# Nanobody variants against ribosomal protein L7ae

The nanobody covered a mostly helical surface of the 50S ribosomal protein L7ae from Oscillospiraceae, where hydrophobic side chains lay among arginines and lysines. All structures and effects on binding described here came from structure prediction rather than from experiment.

Target sequence: MKNSKRRWRKVNDRLLNFLGLCRRAGKMKIGCDTVIESVELKNAKLVLLANDISENTKKKVISAISGTTYEILDYSKDELSFALGKTCAVLSVEDEGFAKKLSELISNKGGTLND

Starting nanobody sequence: EVQLVESGGGLVQPGGSLRLSCAASGGLLSIIELGWFRQAPGKEREFVAAIDFSIDFTAYADSVKGRFTISADNSKNTAYLQMNSLKPEDTAVYYCAKMPFFGLDDWGQGTLVTVSS

Backbone model:
């Protein structure tokens, strides 16, 4: 019962659920160095960062992925890690279809969809 | 809890077609994300296709794009995988699974597809 808010957000959060699908489809890489490699190999289509990523890690990632689209999610490291079952502050999406839909979901969530 | 059961597998010639079914019970298909996965002998289970009705999303593995189509009939609470232009490399046990985005570990029995001359 005391975990209901955390579990409820995970279950009912469309964007987190879709990220979980992306991971199970094998279209996601997780971790700062792994994501930078994903970009260098030209596999990454979108890079996503937790909203509480350390400034040092953020600067390292952003400078290394220059030229690749990135977004800062409205999720903490803990929220992402719990939803994905792995410690996650930085991830890359390696499929155009997943990346397009994620960008749409992020844009909609960032608008007036604070419902 | 939604339960999913696969069916429709069989033996088919290269270039042939087959339609797999994924029947849902204990809940509505329209409120879940569903994926098709496959496992060839001696290989890891791999993603094939996914559909999420709530966000109008479909995705396919590169190896099946243009040949496979995922769909659903909500009135029958059933999802389908239409497989066209089948190749020997498509031989595998096919699974449909609902996607709670973490912790999905219960796979069904699957349905065997064999593509052979």
């Amino acid at each position: 019962m005391k975990n209901s808010k955390r579990r409820w957000r995970k279950v009912n959060d469309r964007l987190l659920n879709f990220l979980g699908l992306c991971r199970r489809a094998g279209k996601m890489k997780i971790g700062c160095d792994t994501v930078i490699e994903s970009v260098e190999l030209k596999n990454a289509k979108l890079v996503l960062l937790a909203n509480d990523i350390s400034e040092n890690t953020k600067k390292k990632v952003i400078s290394a992925i220059s030229g690749t689209t990135y977004e800062i999610l409205d999720y903490s490291k803990d929220e992402l890690s719990f939803a994905l079952g792995k410690t996650c502050a930085v991830l890359s999406v390696e499929d155009e279809g997943f990346a397009k839909k994620l960008s749409e979901l992020i844009s909609n969530k960032g608008g007036t969809l604070n419902d | 809890e939604v339960q999913l059961v696969e069916s429709g597998g069989g033996l088919v010639q290269p270039g042939g077609s087959l339609r797999l079914s994924c029947a849902a019970s204990g809940g509505l298909l329209s409120i879940i994300e569903l994926g098709w996965f496959r496992q060839a002998p001696g290989k890891e289970r791999e993603f094939v296709a996914a559909i999420d009705f709530s966000i109008d999303f479909t995705a396919y593995a590169d190896s099946v794009k243009g040949r496979f189509t995922i769909s659903a009939d909500n009135s029958k609470n059933t999802a389908y995988l239409q497989m066209n232009s089948l190749k020997p490399e498509d031989t595998a046990v096919y699974y449909c699974a609902k996607m709670p985005f973490f912790g999905l570990d219960d796979w069904g029995q699957g349905t065997l597809v064999t593509v052979s001359s």

Residues are numbered sequentially along each chain, without an antibody numbering scheme. At the start, the binder's CDR2 lay against target Arg14, Phe18, Leu21, Phe98, Lys101 and Leu105, its CDR3 against Asn17, Leu21 and Arg24, and its framework against Arg24 and Ala25. Each variant was built on the best design so far and compared with it.

## 1. P100R and F102Y

Both mutations fell in CDR3, where Pro100 grazed target Arg24 and Phe102 grazed target Ala83. The variant outperformed the starting design in silico, and both were kept. The new side chains made only light contact, but binder Phe101 reached target Val11, Phe57 reached Gly97, and Glu33 reached Asn17. The gain may have come from neighbouring residues settling more closely.

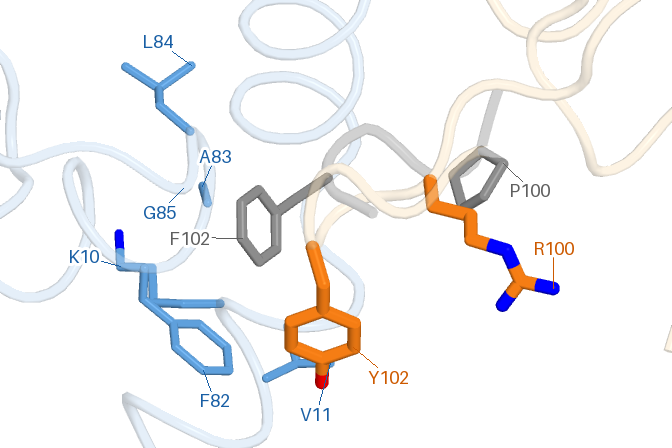
F102Y and P100R near target Val11, Phe82 and Ala83, with old side chains gray, new ones orange and target residues blue. Throughout, dashed lines are the polar contacts of just the one model drawn; the text counts only contacts that most of the models share.

## 2. F57W and F101R

Binder Phe57 in CDR2 rested on target Phe18, Gly97, Phe98 and Lys101. Binder Phe101 in CDR3 lay against target Lys10, Val11, Leu16, Asn17, Phe82 and Ala83. In silico, the variant underperformed by a wide margin, and no reliable binding pose emerged. Enlarging one ring while replacing the other with a charged group may have disturbed both patches.

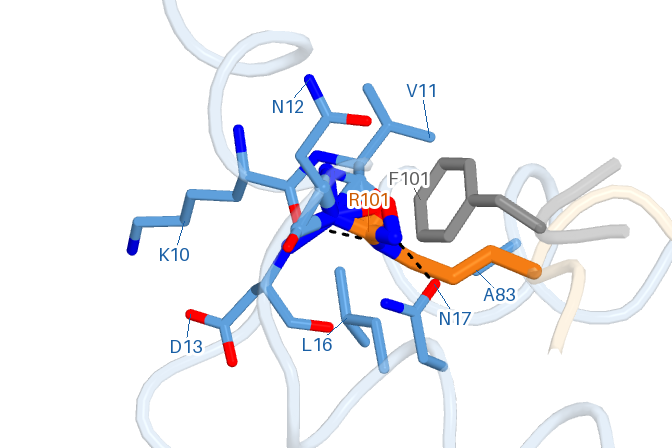
F101R beside target Lys10, Val11, Leu16, Asn17 and Ala83.

## 3. S54M and F57D

In CDR2, Ser54 hydrogen-bonded to target Arg14, while Phe57 covered target Phe18 and Phe98. This pair underperformed heavily in silico and could not be placed with confidence. Methionine lacks serine's hydroxyl, and aspartate brings a charge to an aromatic patch, so either could have been responsible.

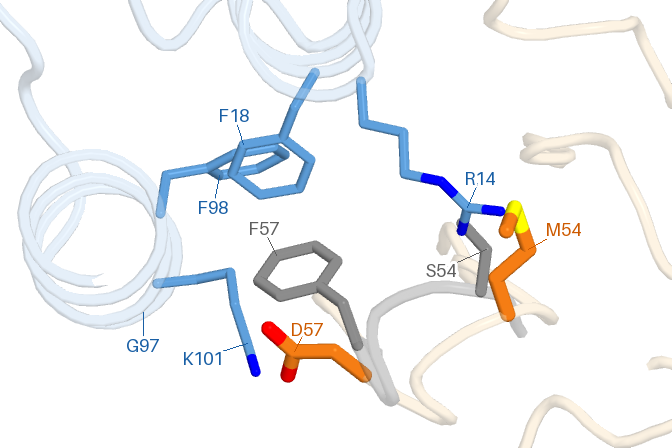
F57D and S54M laid onto the earlier design's pose, near target Arg14, Phe18 and Phe98.

## 4. R100T and F101R

Binder Arg100 only brushed target Arg24, whereas Phe101 spread over the patch around target Val11 and Ala83. The variant underperformed in silico. Thr100 remained peripheral, and Arg101 hydrogen-bonded to the backbone of target Lys10 and touched Val11 and Ala83. That bond apparently did not repay the lost packing on Leu16, Asn17 and Phe82.

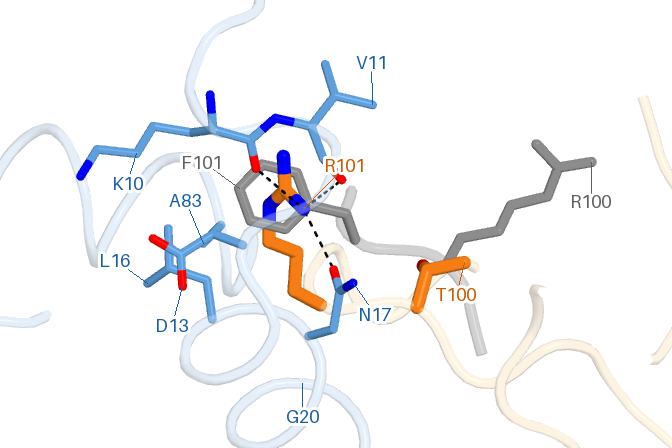
F101R and R100T near target Lys10, Val11, Asn17 and Ala83.

## 5. F57W and F101I

These mutations replaced the binder rings on the target's Phe18–Phe98 and Val11–Ala83 patches, respectively. Together they underperformed in silico. Trp57 reached target Leu21 but left Gly97, Ile101 retained only Phe82 and Ala83, and binder Ile55 lost target Leu105. New salt bridges from binder Glu33 and Asp52 to target Arg14 seemingly could not offset the altered packing.

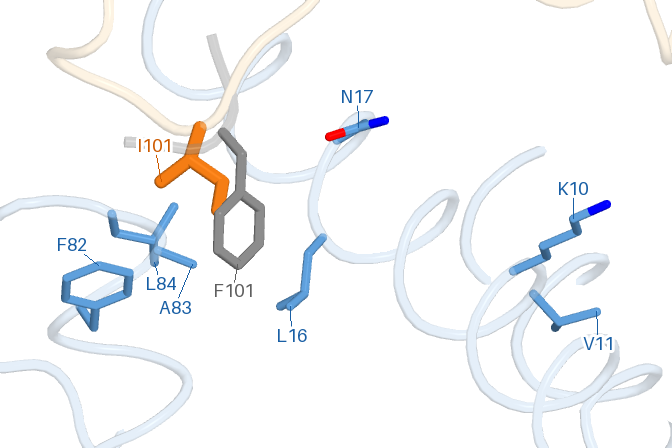
F101I near target Val11, Phe82 and Ala83.

## 6. E33D and F57S

Glu33 in CDR1 lay against target Asn17 and hydrogen-bonded to the backbone of Phe18, whose side chain helped seat binder Phe57. The variant badly underperformed in silico, with no dependable pose. Serine probably left the aromatic patch uncovered, although aspartate's shorter reach may also have mattered.

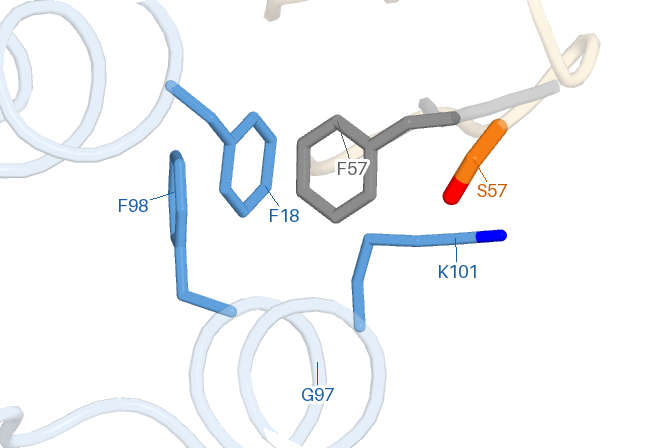
F57S laid onto the earlier design's pose, facing target Phe18, Gly97, Phe98 and Lys101.

## 7. Y102K and D105E

In CDR3, Tyr102 lightly touched target Phe82 and Ala83, and Asp105 formed a salt bridge with target Arg24. The result underperformed the best design so far in silico. Neither new residue held a steady contact. Glutamate preserved the charge but not the salt bridge, and lysine may have been unwelcome near the target's basic residues.

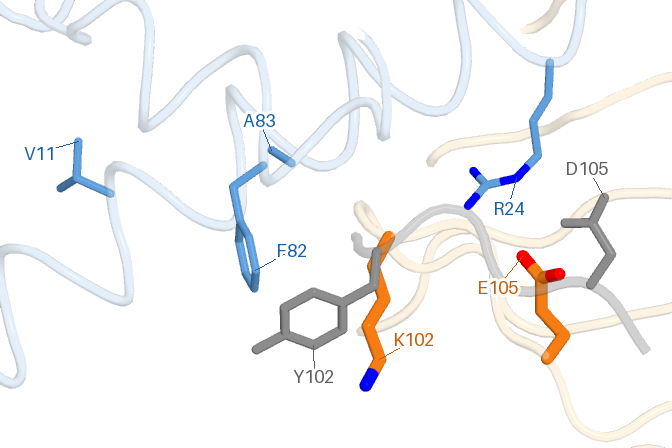
Y102K and D105E near target Arg24, Phe82 and Ala83.

## 8. S54R and F57L

Binder Ser54 supplied a hydrogen bond to target Arg14, and Phe57 sat against target Phe18 and Phe98. In silico this combination underperformed severely, leaving the pose uncertain. Arg54 might have been repelled by Arg14, and leucine, though hydrophobic, lacks the flat face of a ring.

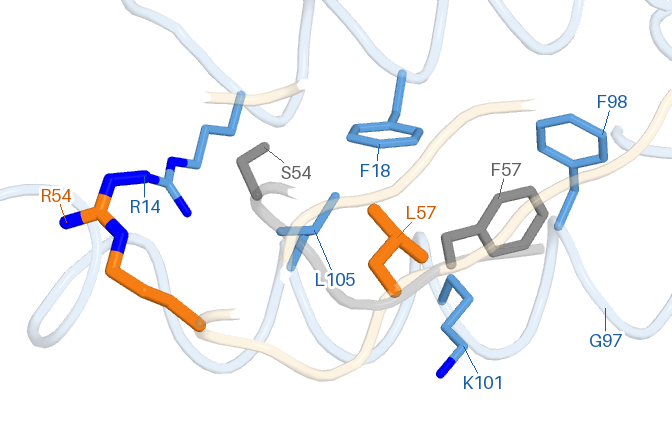
F57L and S54R near target Arg14, Phe18, Phe98 and Lys101.

## 9. I55F and Y102M

Ile55 in CDR2 contacted target Phe18, Lys101 and Leu105, with its backbone hydrogen-bonded to Lys101. Binder Tyr102 skimmed target Phe82 and Ala83. The variant underperformed in silico. Phe55 touched Arg14 and Lys101 but gave up Phe18, Leu105 and the hydrogen bond, suggesting that the ring was too bulky. Met102 merely brushed target Arg24.

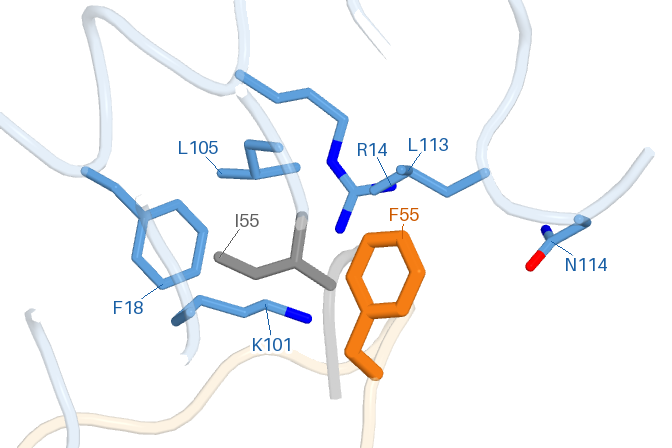
I55F among target Arg14, Phe18, Lys101 and Leu105.

## 10. E33I and F101G

Binder Glu33 met target Asn17 and the Phe18 backbone, while Phe101 covered the patch around target Val11, Asn17 and Ala83. The variant outperformed the best design so far by a large margin in silico, and both mutations were carried forward.

Ile33 leaned on Asn17, and the Gly101 backbone hydrogen-bonded to that same residue. Binder Phe47 gained target Leu21 and the Tyr102 backbone bonded to target Arg24, although Ile55 lost its bond to target Lys101. Removing a charge and a bulky ring may have let the binder sit closer to the helix, but the two effects were not separated.

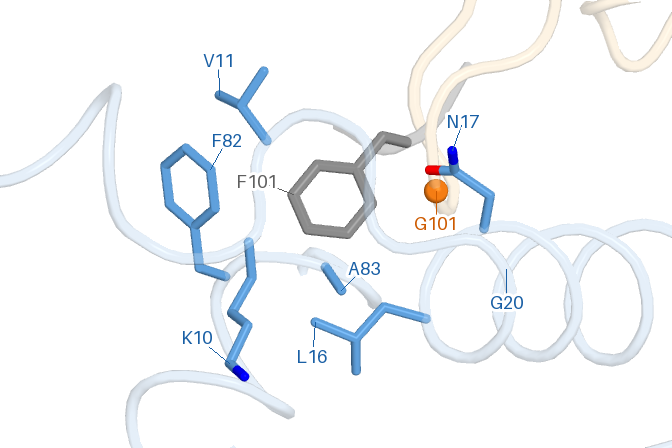
F101G near target Val11, Leu16, Asn17 and Gly20.

## 11. D52I and L104V

Asp52 in CDR2 grazed target Phe18, and Leu104 in CDR3 rested on target Arg24. The variant roughly matched the best design so far in silico and was not adopted. Ile52 packed against target Phe18 and Leu21, while the shorter Val104 had no steady contact. The gain and loss may have cancelled.

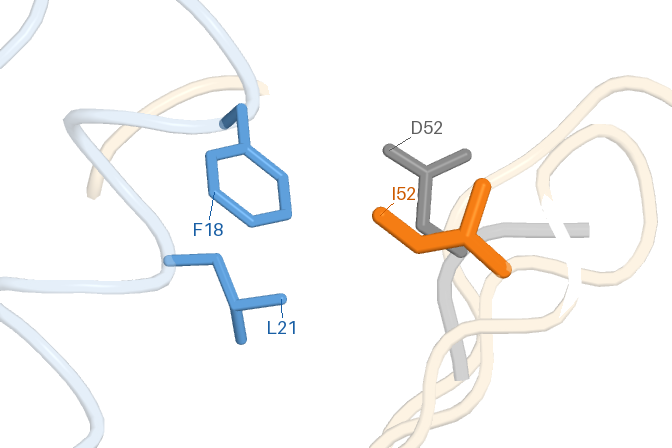
D52I beside target Phe18 and Leu21.

## 12. I32P and I55V

Ile32 in CDR1 had no lasting contact, while Ile55 lay against target Phe18, Lys101 and Leu105. This pair outperformed in silico and joined the best design so far. Pro32 just reached target Asn17. Val55 packed on Arg14, Phe18 and Leu105 and restored the backbone bond to Lys101, and binder Ser54 also packed on Arg14. Valine may have let CDR2 nestle closer, and proline may have stiffened CDR1.

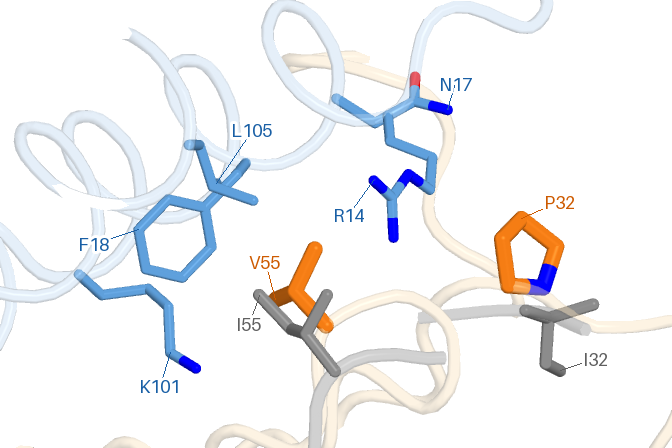
I55V and I32P near target Arg14, Asn17, Phe18, Lys101 and Leu105.

## 13. I33M and R100V

Binder Ile33 now touched target Asn17 and Leu21, while Arg100 brushed target Val11 and Asn17. In silico the variant performed about level with its parent, which was retained. Met33 kept the same partners and Val100 stayed marginal, though binder Ala50 lost Leu21. Position 33 seemed to accept either nonpolar side chain.

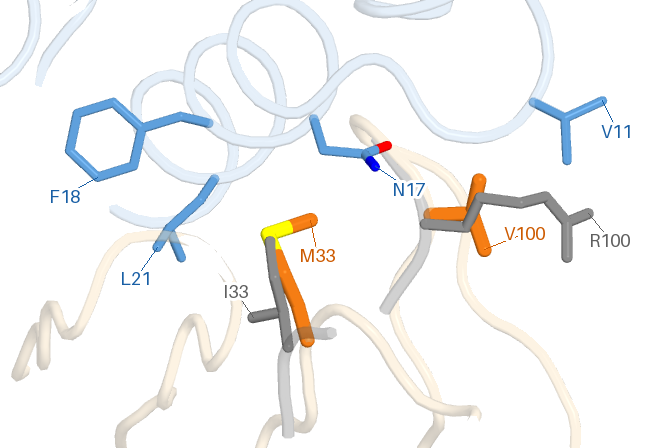
I33M and R100V near target Val11, Asn17 and Leu21.

## 14. S54P and Y102F

Binder Ser54 packed on target Arg14 and bonded to it through its backbone. Tyr102 lay against target Arg23, Arg24 and Leu84, with backbone hydrogen bonds to Arg24 and Ala83. The variant underperformed sharply in silico.

Pro54 lost steady contact, and binder Val55 lost target Arg14, Phe18 and its bond to Lys101. Phe102 shifted toward target Leu16, Leu19 and Gly20, without the former hydrogen bonds. Proline may have distorted CDR2, and new salt bridges from binder Asp52 to Arg14 and Lys101 did not compensate.

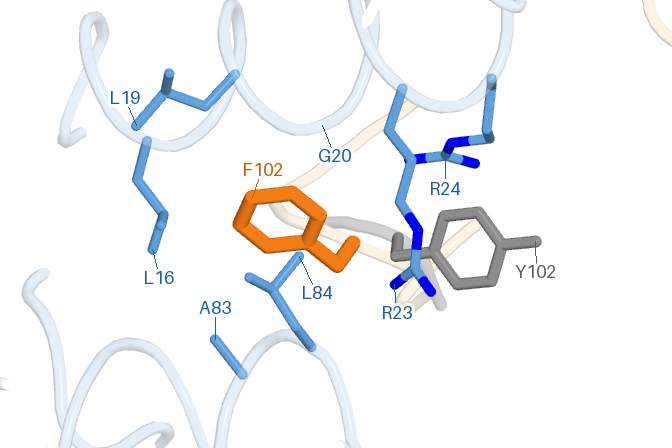
Y102F among target Leu16, Leu19, Gly20, Arg23, Arg24, Ala83 and Leu84.

## 15. F57Q and L104D

Binder Phe57 covered target Phe18, Gly97, Phe98 and Lys101, and Leu104 leaned on target Arg24. With both made polar, the design greatly underperformed in silico. Gln57 kept only Phe18 and Lys101, Asp104 had no steady partner, and binder Tyr102 lost target Arg23 and Arg24. Weaker packing at both sites probably outweighed a new salt bridge from binder Asp105 to Arg24.

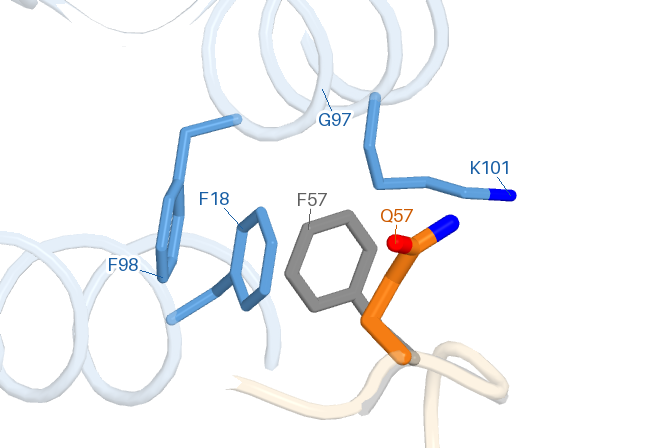
F57Q facing target Phe18, Gly97, Phe98 and Lys101.

## 16. A50V and G101V

Ala50 in CDR2 touched target Leu21, and the Gly101 backbone in CDR3 bonded to target Asn17. In silico, the variant underperformed by far. The valines touched those same residues, but the hydrogen bond vanished, and binder Ile33, Phe47 and Ser54 lost packing on Asn17, Leu21 and Arg14, respectively. The added bulk likely held the binder off the helix, despite new salt bridges to target Arg24 and Asp95.

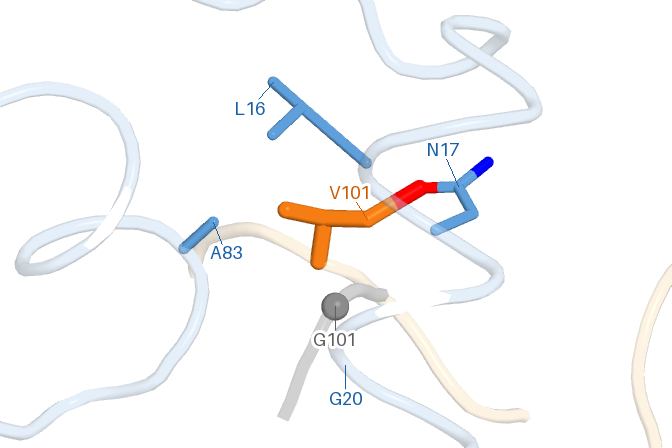
G101V beside target Leu16, Asn17, Gly20 and Ala83.

## 17. I33E and A50Y

Binder Ile33 contacted target Asn17 and Leu21, and Ala50 also rested on Leu21. The pair underperformed drastically in silico, and the pose shifted. Tyr50 packed on target Phe18 and Leu21, while Glu33 and binder Asp52 formed salt bridges with target Arg14. Binder Phe47 lost target Arg24. Tyrosine may have acted as a wedge, with the restored charge favoring a different placement.

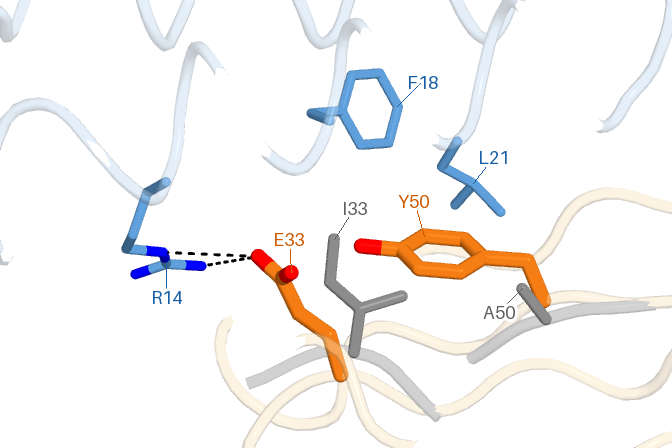
I33E and A50Y near target Arg14, Phe18 and Leu21, with the old binder laid onto the new pose.

## The best design and what the target favored

Variant 12 was the overall best, carrying I32P, E33I, I55V, P100R, F101G and F102Y. It far outperformed the starting design in silico, and its interface was predicted with confidence.

Final sequence: EVQLVESGGGLVQPGGSLRLSCAASGGLLSIPILGWFRQAPGKEREFVAAIDFSVDFTAYADSVKGRFTISADNSKNTAYLQMNSLKPEDTAVYYCAKMRGYGLDDWGQGTLVTVSS

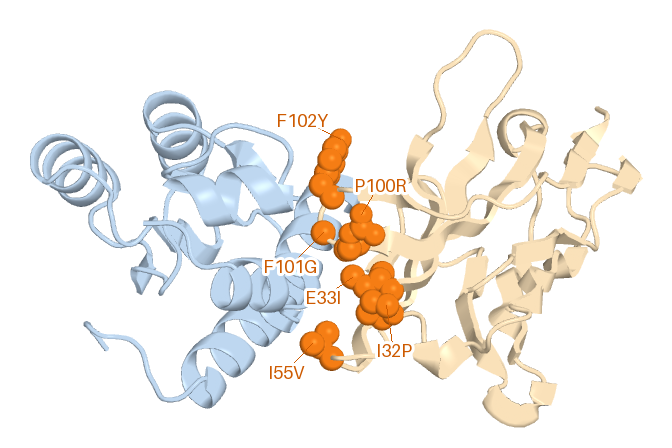
The final complex, with the target pale blue, the binder pale orange and side chains that differ from the start as orange spheres.

Because mutations came in pairs, the preferences at individual positions remained inferences. The predictions favored nonpolar cover for target Phe18, Leu21 and Phe98: phenylalanine at binder position 57, a compact valine at 55, isoleucine or methionine at 33, and alanine at 50. Every variant that replaced Phe57 underperformed in silico.

They also favored close backbone contact, with binder Ser54 bonded to target Arg14, Val55 to Lys101, Gly101 to Asn17, and Tyr102 to Arg24 and Ala83. Binder Phe37, Phe47, Met99 and Leu104 completed the packing around target Arg24, and Asp62 paired with target Lys27. Binder positions 52 and 100 appeared more tolerant.

The predictions argued against extra bulk at binder positions 50, 55 and 101, long side chains or proline at 54, and acidic residues at 33 or 57. New salt bridges repeatedly appeared in variants that underperformed in silico, so the modelled interface favored a snug fit over added charge pairs.